The target is a bacteriocin immunity protein from Bacillaceae.

Target sequence: MEQDLFVEWLRGDLQRQGFRGDELEGKVKEQLSFLPKDLKNLAIDAKTRKSSRDALELYIQSLSDDNPQVRAKRALLEGFLGKG

Starting minibinder sequence: GPIELSPEEEREVERAVKRLILALAVSIAFRLYRDPRVRRAVLRRARRRLENPGFEVEEVFEDLREIAREFGLDLSKLEEGFEFLSRIYDFIMQ

Predicted structure:
């Protein structure tokens, strides 16, 4: 999704580091490739995985809806939890 | 409105975020290094860190550096991954 709030945050962060034009877009793509599509297969037992998910879901519920940076953070966390 | 977190809940969130960063670091290492011996070493270190809830993300990064050095692997892309993960961690926590 090209309108992903996290991707826009990342692009902005890379622009602040000085990347421009084709180099910027290449760097965005490269850094996004570090993110896995599915975190559920890591060597973490079921109890640890559940407690981590529960804590991250609580964190999401503690986030405000009014701040664009907060909305980007929520979008990232929900992506890791497989909600979007 | 948004809920308030107790101090205990804030600590659990921080631990969960650190575990997320550890998971991402393992994923990066798996994509960079395909050797099963390397992957087994990475998993062994990750499991050991999960047994200690007080680990810091920098300790995970150093574990993976040690493994890469042991196997004579190039560190440049791994270090790029660590810098990215540090920015993710900071972004999530603040």
């Amino acid at each position: 999704m090209e309108q992903d709030l996290f991707v826009e945050w990342l692009r902005g962060d890379l622009q602040r580091q000085g990347f421009r034009g084709d180099e910027l877009e290449g760097k965005v793509k490269e850094q996004l490739s570090f993110l896995p599509k599915d975190l559920k297969n890591l060597a973490i037992d079921a109890k640890t995985r559940k407690s981590s998910r529960d804590a991250l879901e609580l964190y999401i519920q503690s986030l405000s809806d009014d701040n664009p940076q907060v909305r980007a953070k929520r979008a990232l966390l929900e992506g890791f939890l497989g909600k979007g | 409105g948004p809920i308030e977190l107790s101090p205990e809940e804030e600590r659990e969130v921080e631990r969960a975020v650190k575990r997320l960063i550890l998971a991402l670091a393992v994923s990066i290492a798996f994509r960079l290094y395909r050797d099963p011996r390397v992957r087994r070493a990475v998993l062994r270190r990750a499991r050991r860190r999960l047994e200690n809830p007080g680990f810091e993300v920098e300790e995970v990064f150093e574990d993976l550096r040690e493994i890469a050095r042991e196997f004579g692997l190039d560190l440049s892309k791994l270090e790029e991954g660590f810098e990215f993960l540090s920015r993710i961690y900071d972004f999530i926590m603040q």

All the structures described here, and every gain, loss or lack of change in binding, were computed rather than measured.

## Mutant 1: E9V

E9, in the binder's first helix, lay against target L58. The E9V variant, modelled in complex with the target, was seemingly no different as a binder. Valine met the same leucine, which suggests that the glutamate's aliphatic stem already supplied what this contact needed. The starting design remained the parent.

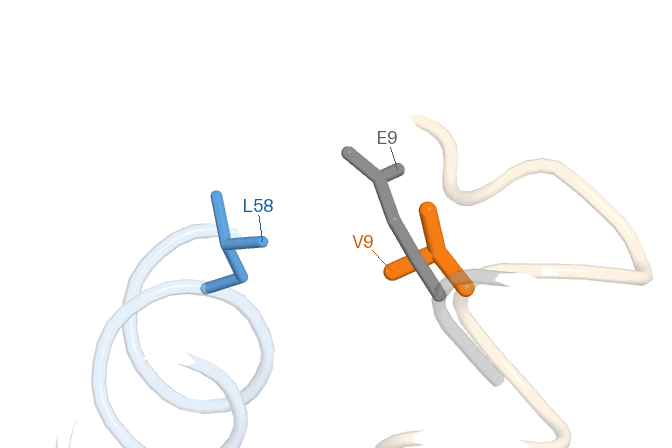
E9V beside target L58, with the old side chain in gray, the new one in orange and the target in blue. Only one of the repeated predictions is pictured each time, with dashes for its possible hydrogen bonds; the description keeps to bonds found in a majority of the models.

## Mutant 2: L43M

Let's talk about L43M, in the binder's second helix, where the leucine had no consistent contact with the target. The edit left predicted binding about the same and was not kept. Methionine did reach target I44, but that extra touch apparently counted for little.

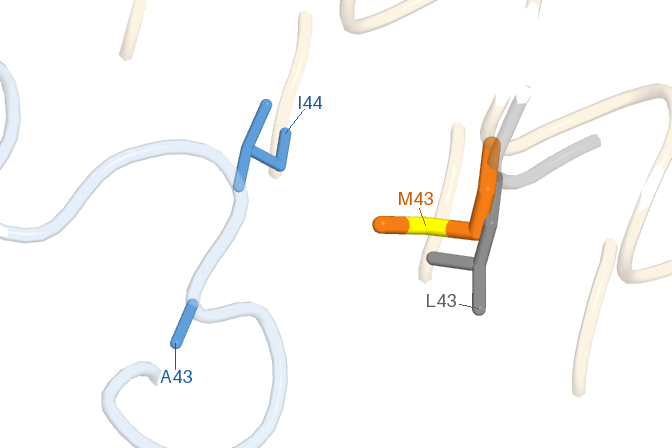
L43M with target A43 and I44.

## Mutant 3: R19Y

Binder R19, in the first helix, hydrogen-bonded to target S52. R19Y appeared to have no real effect on predicted binding. Tyrosine gave up the hydrogen bond and leaned on target T48 instead, perhaps exchanging one modest interaction for another. The parent kept its arginine.

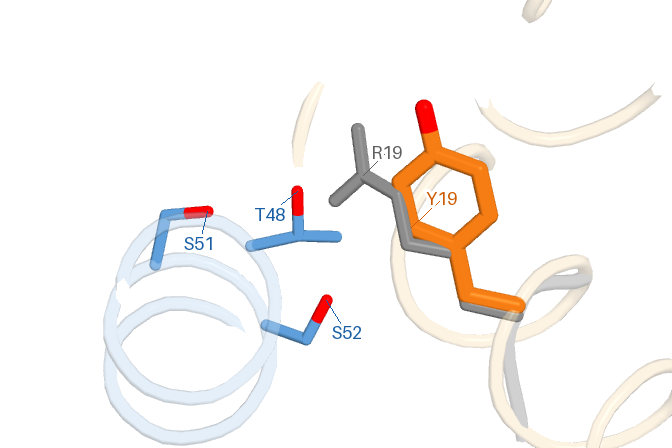
R19Y with target T48, S51 and S52.

## Mutant 4: A23E

One turn further along the binder, A23 touched L42 in a target loop. The modelled A23E variant was seemingly a stronger binder, and it became the parent. Glutamate kept the L42 contact and extended to target I44. Its reach may have helped, as may placing a negative charge near target R49. Elsewhere, binder P2 met target S64, while binder R87 came away from target Q17.

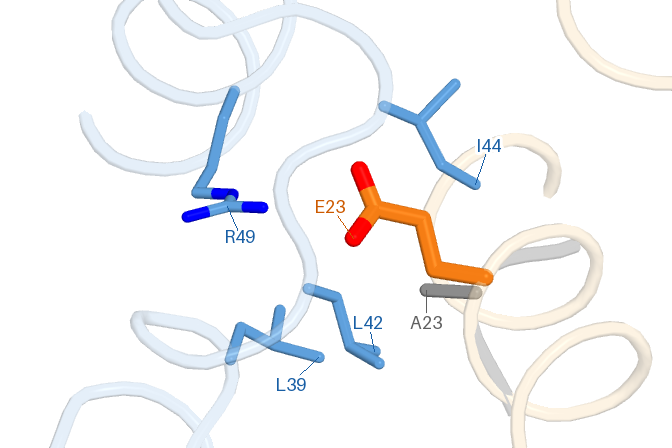
A23E with target L39, L42, I44 and R49.

## Mutant 5: G81R

Consider G81R, in the binder's fourth helix, where glycine only grazed target F34. It made no appreciable difference to computed binding, and glycine stayed. The arginine rested against F34, and a salt bridge formed between binder E80 and target K27, but the one between binder K77 and target E30 went, as did the contact of binder F91 with target F6. The gains and losses may have cancelled.

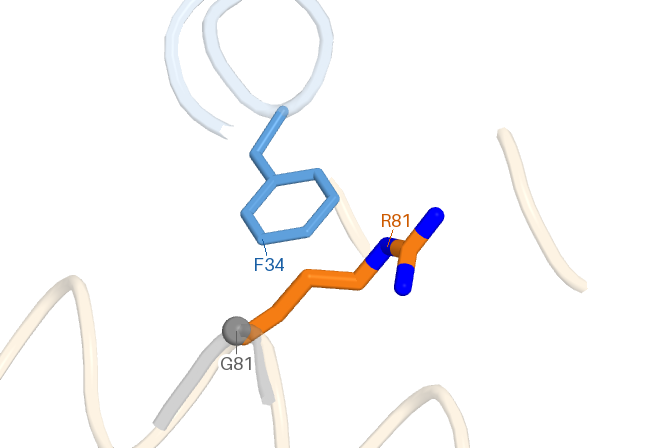
G81R beside target F34.

## Mutant 6: I3V

I3, in the binder's N-terminal loop, touched target L58, Q61 and S62 and shared a main-chain hydrogen bond with Q61. I3V appeared to leave predicted binding unchanged and was not carried forward. Valine lost L58 and S62 but still touched Q61 and held the hydrogen bond, so the backbone pairing may have mattered more than side-chain length.

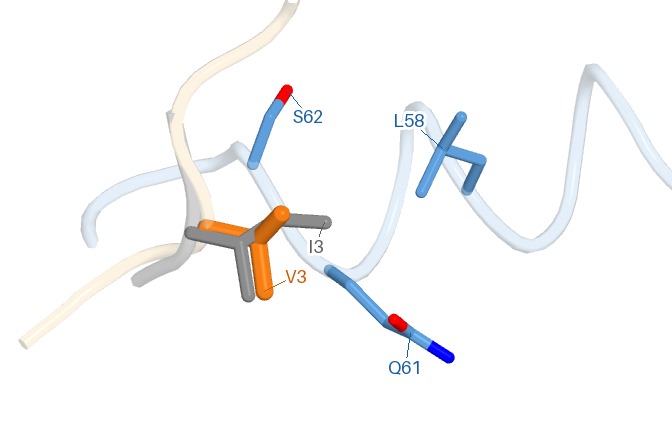
I3V with target L58, Q61 and S62.

## Mutant 7: F84T

From the binder's fourth helix, F84 sat among target L10, Q31, F34 and L35. Modelled with the target, the F84T variant was seemingly a weaker binder, so the parent stood. Threonine reached only Q31 and F34, and binder I88 traded target L76 for L35. A short, polar side chain probably could not fill the largely hydrophobic space that the ring had occupied.

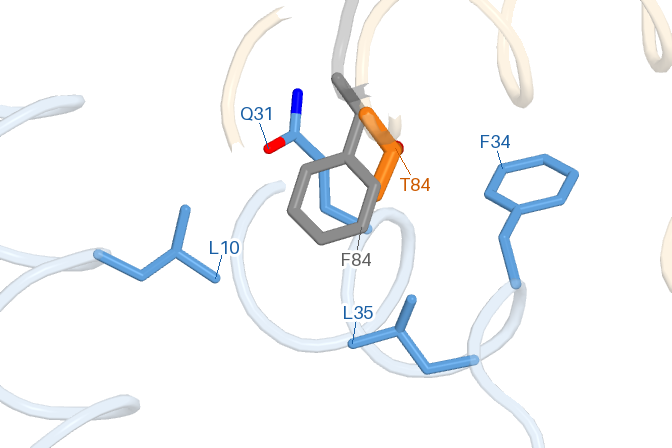
F84T with target L10, Q31, F34 and L35.

## Mutant 8: E23I

Let's turn to E23I, which replaced the binder glutamate lying against target L42 and I44. It hurt predicted binding, and glutamate was retained. Isoleucine touched only L42, and binder V26 also lost contact with I44. Hydrophobicity alone was apparently not enough for this loop, which seemed to suit a longer, flexible, charged side chain better than a branched one.

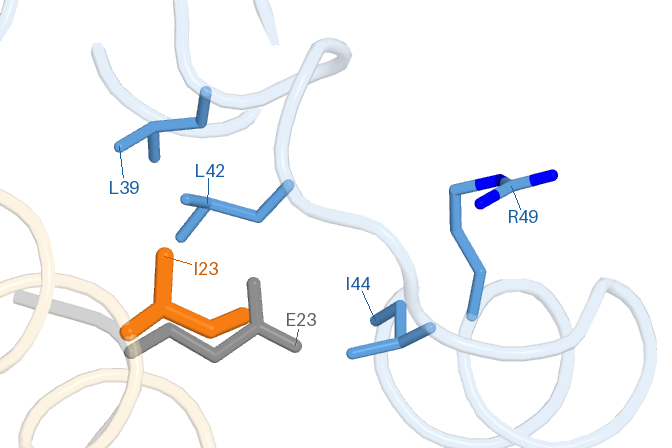
E23I with target L39, L42, I44 and R49.

## Mutant 9: L20F and I28V

Both edits fell in the binder's first helix, where L20 touched target F80 and I28 touched target F34. Together, L20F and I28V appeared to impair predicted binding, and neither was kept. Each held its old partner, and F20 added target S52 and L56. However, binder I88 and F91 both lost target L76, and F91 lost target F6. The bulkier ring may have disturbed the seating of the fourth helix, though the smaller valine could also have been responsible.

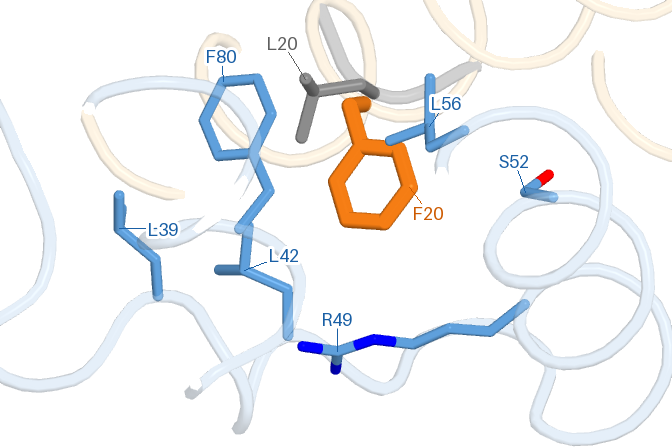
L20F with target L39, L42, R49, S52, L56 and F80.

## Mutant 10: L20D

L20D put an acid in place of the binder leucine that met target F80. In the modelling, this variant was seemingly a far weaker binder, and it was dropped. It could not be placed reliably on the target, so there were no new contacts to read. The likely cause was the cost of stripping water from a carboxylate in hydrophobic surroundings, along with the loss of leucine's packing.

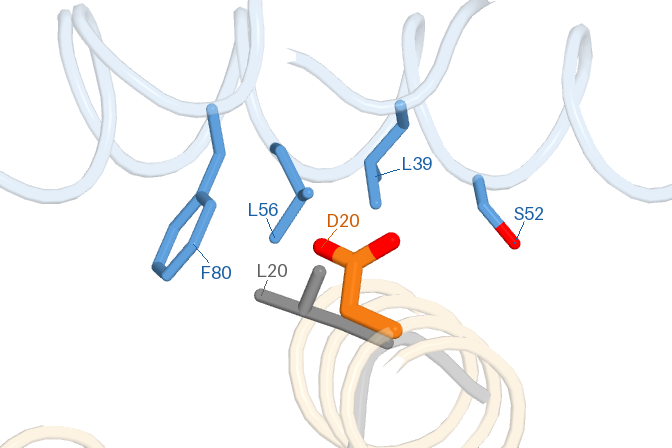
L20D, superimposed on the parent's pose, with target L39, S52, L56 and F80.

## Mutant 11: E80R

Now take E80R, in the binder's fourth helix. The glutamate lay against target F34 and close to another acid, target E30. The edit helped predicted binding and joined A23E in the new parent. Arginine kept the F34 contact and formed a salt bridge with E30, which no longer paired with binder K77. Turning a repulsion into an attraction was the most plausible reason for the gain, although the backbone of binder F91 also picked up a hydrogen bond to target K73.

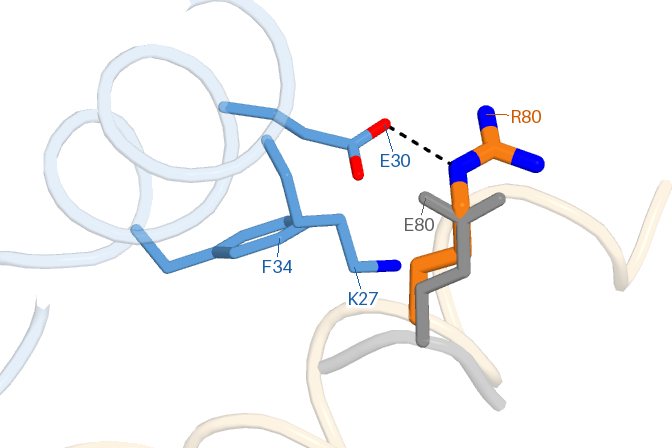
E80R with target K27, E30 and F34.

## Mutant 12: E23A and F84N

In this parent, binder E23 touched target L42, A43 and I44 and made a salt bridge with target R49, while binder F84 met target F6, Q31, F34 and L35. E23A with F84N appeared to impair predicted binding severely, and the parent stood. Alanine kept only L42. Asparagine touched and hydrogen-bonded to Q31 but lost all the ring's hydrophobic partners. Given the earlier single edits at these positions, both changes probably contributed.

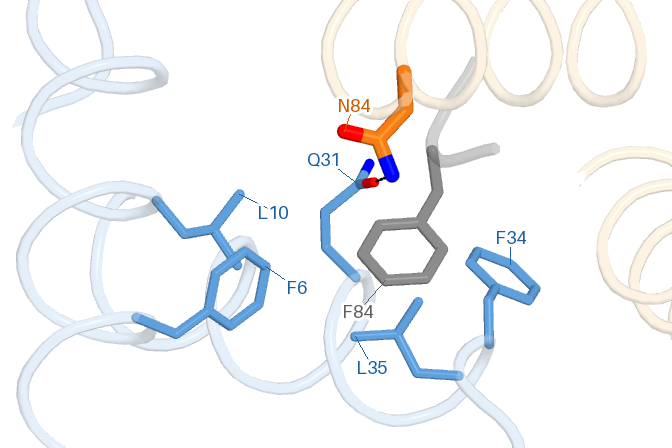
F84N with target F6, L10, Q31, F34 and L35.

## Mutant 13: F91L

Near the end of the binder's fourth helix, F91 lay against target W9, A72, K73 and L76, with its backbone hydrogen-bonded to K73. The F91L variant, modelled on the target, was seemingly no different as a binder and was not adopted. Leucine lost L76 and the hydrogen bond but gained target F6 and Q69. This patch seemed to accept either hydrophobic side chain, with no need for a ring.

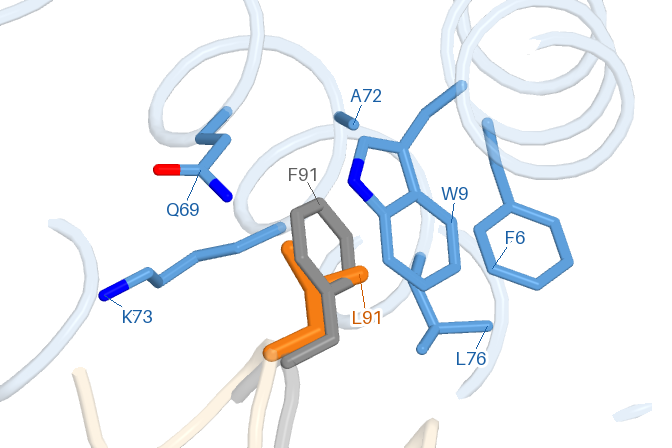
F91L with target F6, W9, Q69, A72, K73 and L76.

## Mutant 14: I3V and F91L

Let's look at I3V and F91L together, at opposite ends of the binder chain. I3 touched target L58, Q61 and S62, and F91 touched target W9, A72, K73 and L76. The pair did not noticeably change computed binding, so the parent stayed. Valine again held only Q61, and leucine again exchanged L76 for target F6 and Q69, this time keeping the backbone bond to K73. Edits tolerated separately were apparently tolerated in combination here.

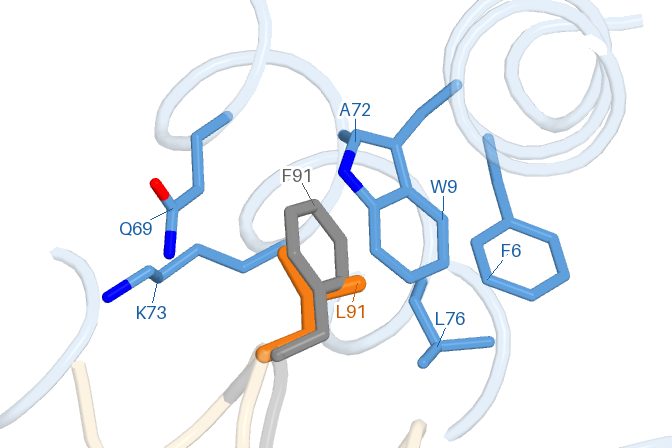
F91L in the mutant also carrying I3V, with target F6, W9, Q69, A72, K73 and L76.

## Mutant 15: L50E and F91L

L50, in the binder's second helix, rested on target I44, while binder F91 occupied the patch around target W9 and K73. L50E with F91L appeared to have no effect on predicted binding and was set aside. Glutamate still touched I44, presumably through its aliphatic stem, and L91 made the same contacts as it had alone. Leucine at position 50 therefore seemed dispensable.

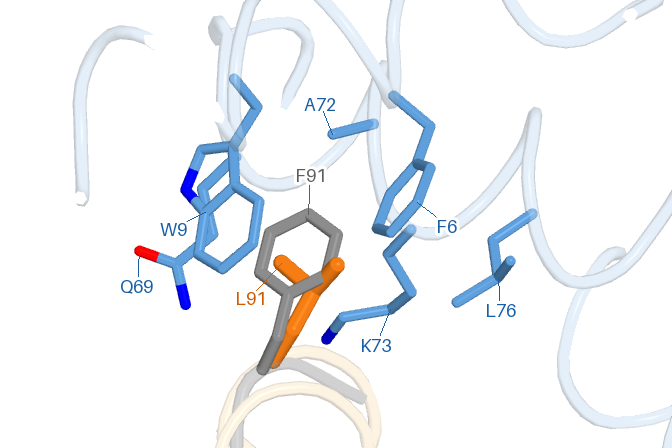
F91L in the mutant also carrying L50E, with target F6, W9, Q69, A72, K73 and L76.

## Mutant 16: R31K and F84Y

Binder R31, in the first helix, touched target F34 and hydrogen-bonded to the target backbone at S33, F34 and L35. Binder F84 met target F6, Q31, F34 and L35. The modelled variant with R31K and F84Y was seemingly a much weaker binder and was discarded. Lysine kept only the bond to S33, tyrosine lost F6, and binder R80 came off F34. Lysine cannot reproduce arginine's spread of hydrogen bonds, and the tyrosine hydroxyl may have fitted poorly in a hydrophobic site, but the two effects could not be separated.

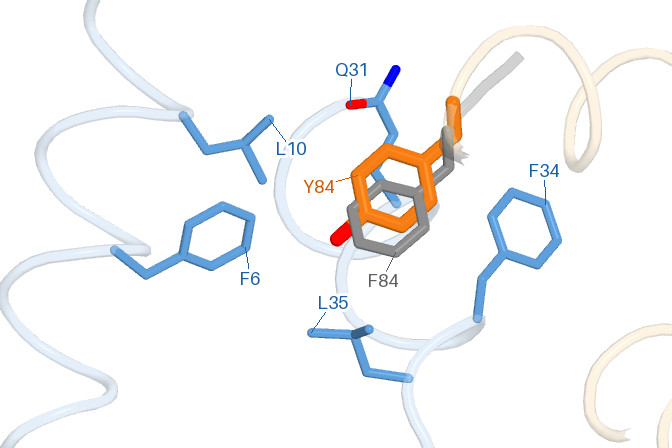
F84Y with target F6, L10, Q31, F34 and L35.

## Mutant 17: L50R and F91L

Let's talk about L50R with F91L, again replacing the binder leucine on target I44 and the binder phenylalanine by target W9 and K73. The pair helped predicted binding, and both edits passed into the parent. R50 lay against target D45 instead of I44, while L91 touched target F6, W9, Q69, A72 and K73 and kept its backbone bond to K73. Since F91L had been neutral on the same parent, both alone and with L50E, the arginine probably made the difference. Attraction to the acidic D45 would explain that, although the model showed no salt bridge between them.

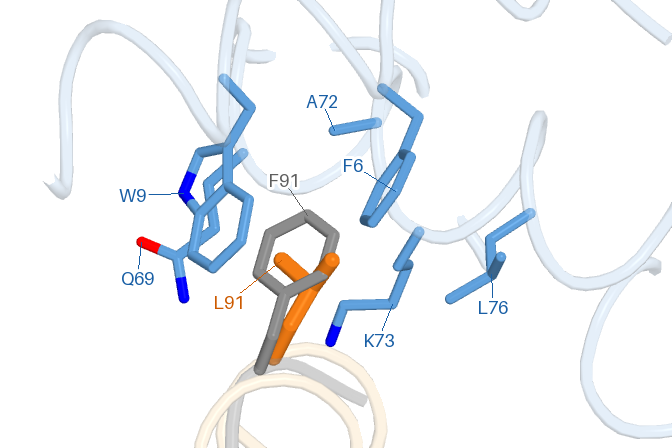
F91L in the mutant also carrying L50R, with target F6, W9, Q69, A72, K73 and L76.

## Mutant 18: I3V and L91F

Binder I3 still touched target L58, Q61 and S62, and binder L91 touched target F6, W9, Q69, A72 and K73. I3V with the reversion L91F appeared to impair predicted binding, so the parent was unchanged. Valine lost L58 and S62, and phenylalanine traded F6 for target L76. Similar exchanges had been neutral before, so the contacts did not readily explain the loss. Either position may have mattered more with binder R50 present.

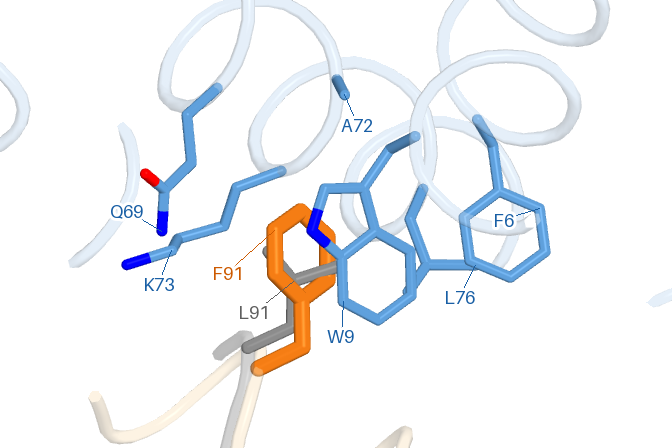
L91F with target F6, W9, Q69, A72, K73 and L76.

## Mutant 19: S27E

S27, in the binder's first helix, just brushed target L42. The S27E variant, modelled in the complex, was seemingly a weaker binder and was not kept. Glutamate made fuller contact with L42, while binder R19 lost its hydrogen bond to target S52. A charge beside the nonpolar target residues P36 and L42 may have cost more than the added packing returned.

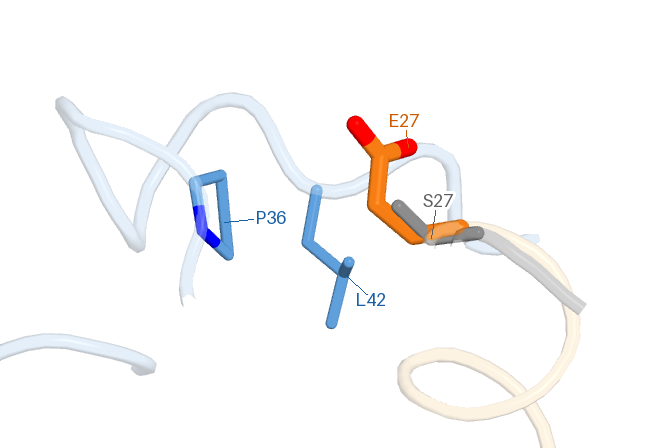
S27E with target P36 and L42.

## What this target wants

The best design was mutant 17, carrying A23E, L50R, E80R and F91L. It was predicted to bind far better than the starting design, and its interface was modelled with confidence.

Final sequence: GPIELSPEEEREVERAVKRLILELAVSIAFRLYRDPRVRRAVLRRARRRRENPGFEVEEVFEDLREIAREFGLDLSKLERGFEFLSRIYDLIMQ

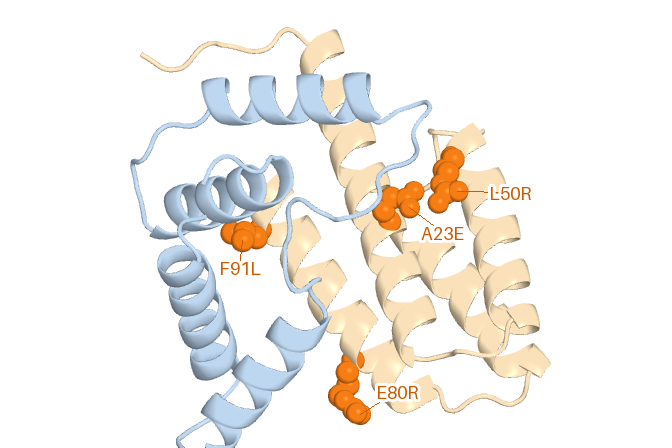
The final complex, with the target in pale blue, the binder in pale orange and the side chains changed by A23E, L50R, E80R and F91L as orange spheres.

The predictions favor a hydrophobic centre built from the binder's first and fourth helices. Position 84 did best as phenylalanine, against target F6, L10, Q31, F34 and L35, and position 20 as leucine, against target L42 and F80. Every mutant that altered either fared worse, though several carried a second edit. Position 91 accepted leucine or phenylalanine, with leucine the safer choice alongside binder R50 and I3. Binder L24, I88 and I92 added hydrophobic contacts in the models but were never varied.

Around that centre, the predictions favor long side chains whose charges complement the target: arginine at 80 for target E30, arginine at 50 beside target D45, and glutamate at 23 on target L42 and near target R49, although that last salt bridge was absent from the final model. The backbone pairing of binder position 3 with target Q61 and the bonding of binder R31 to the target backbone also look worth preserving.

They argue against small polar residues at binder position 84, aspartate at 20, glutamate at 27, alanine or isoleucine at 23, and an acid facing target E30. Simply adding a contact, as at binder positions 43 and 81, was not enough to improve predicted binding.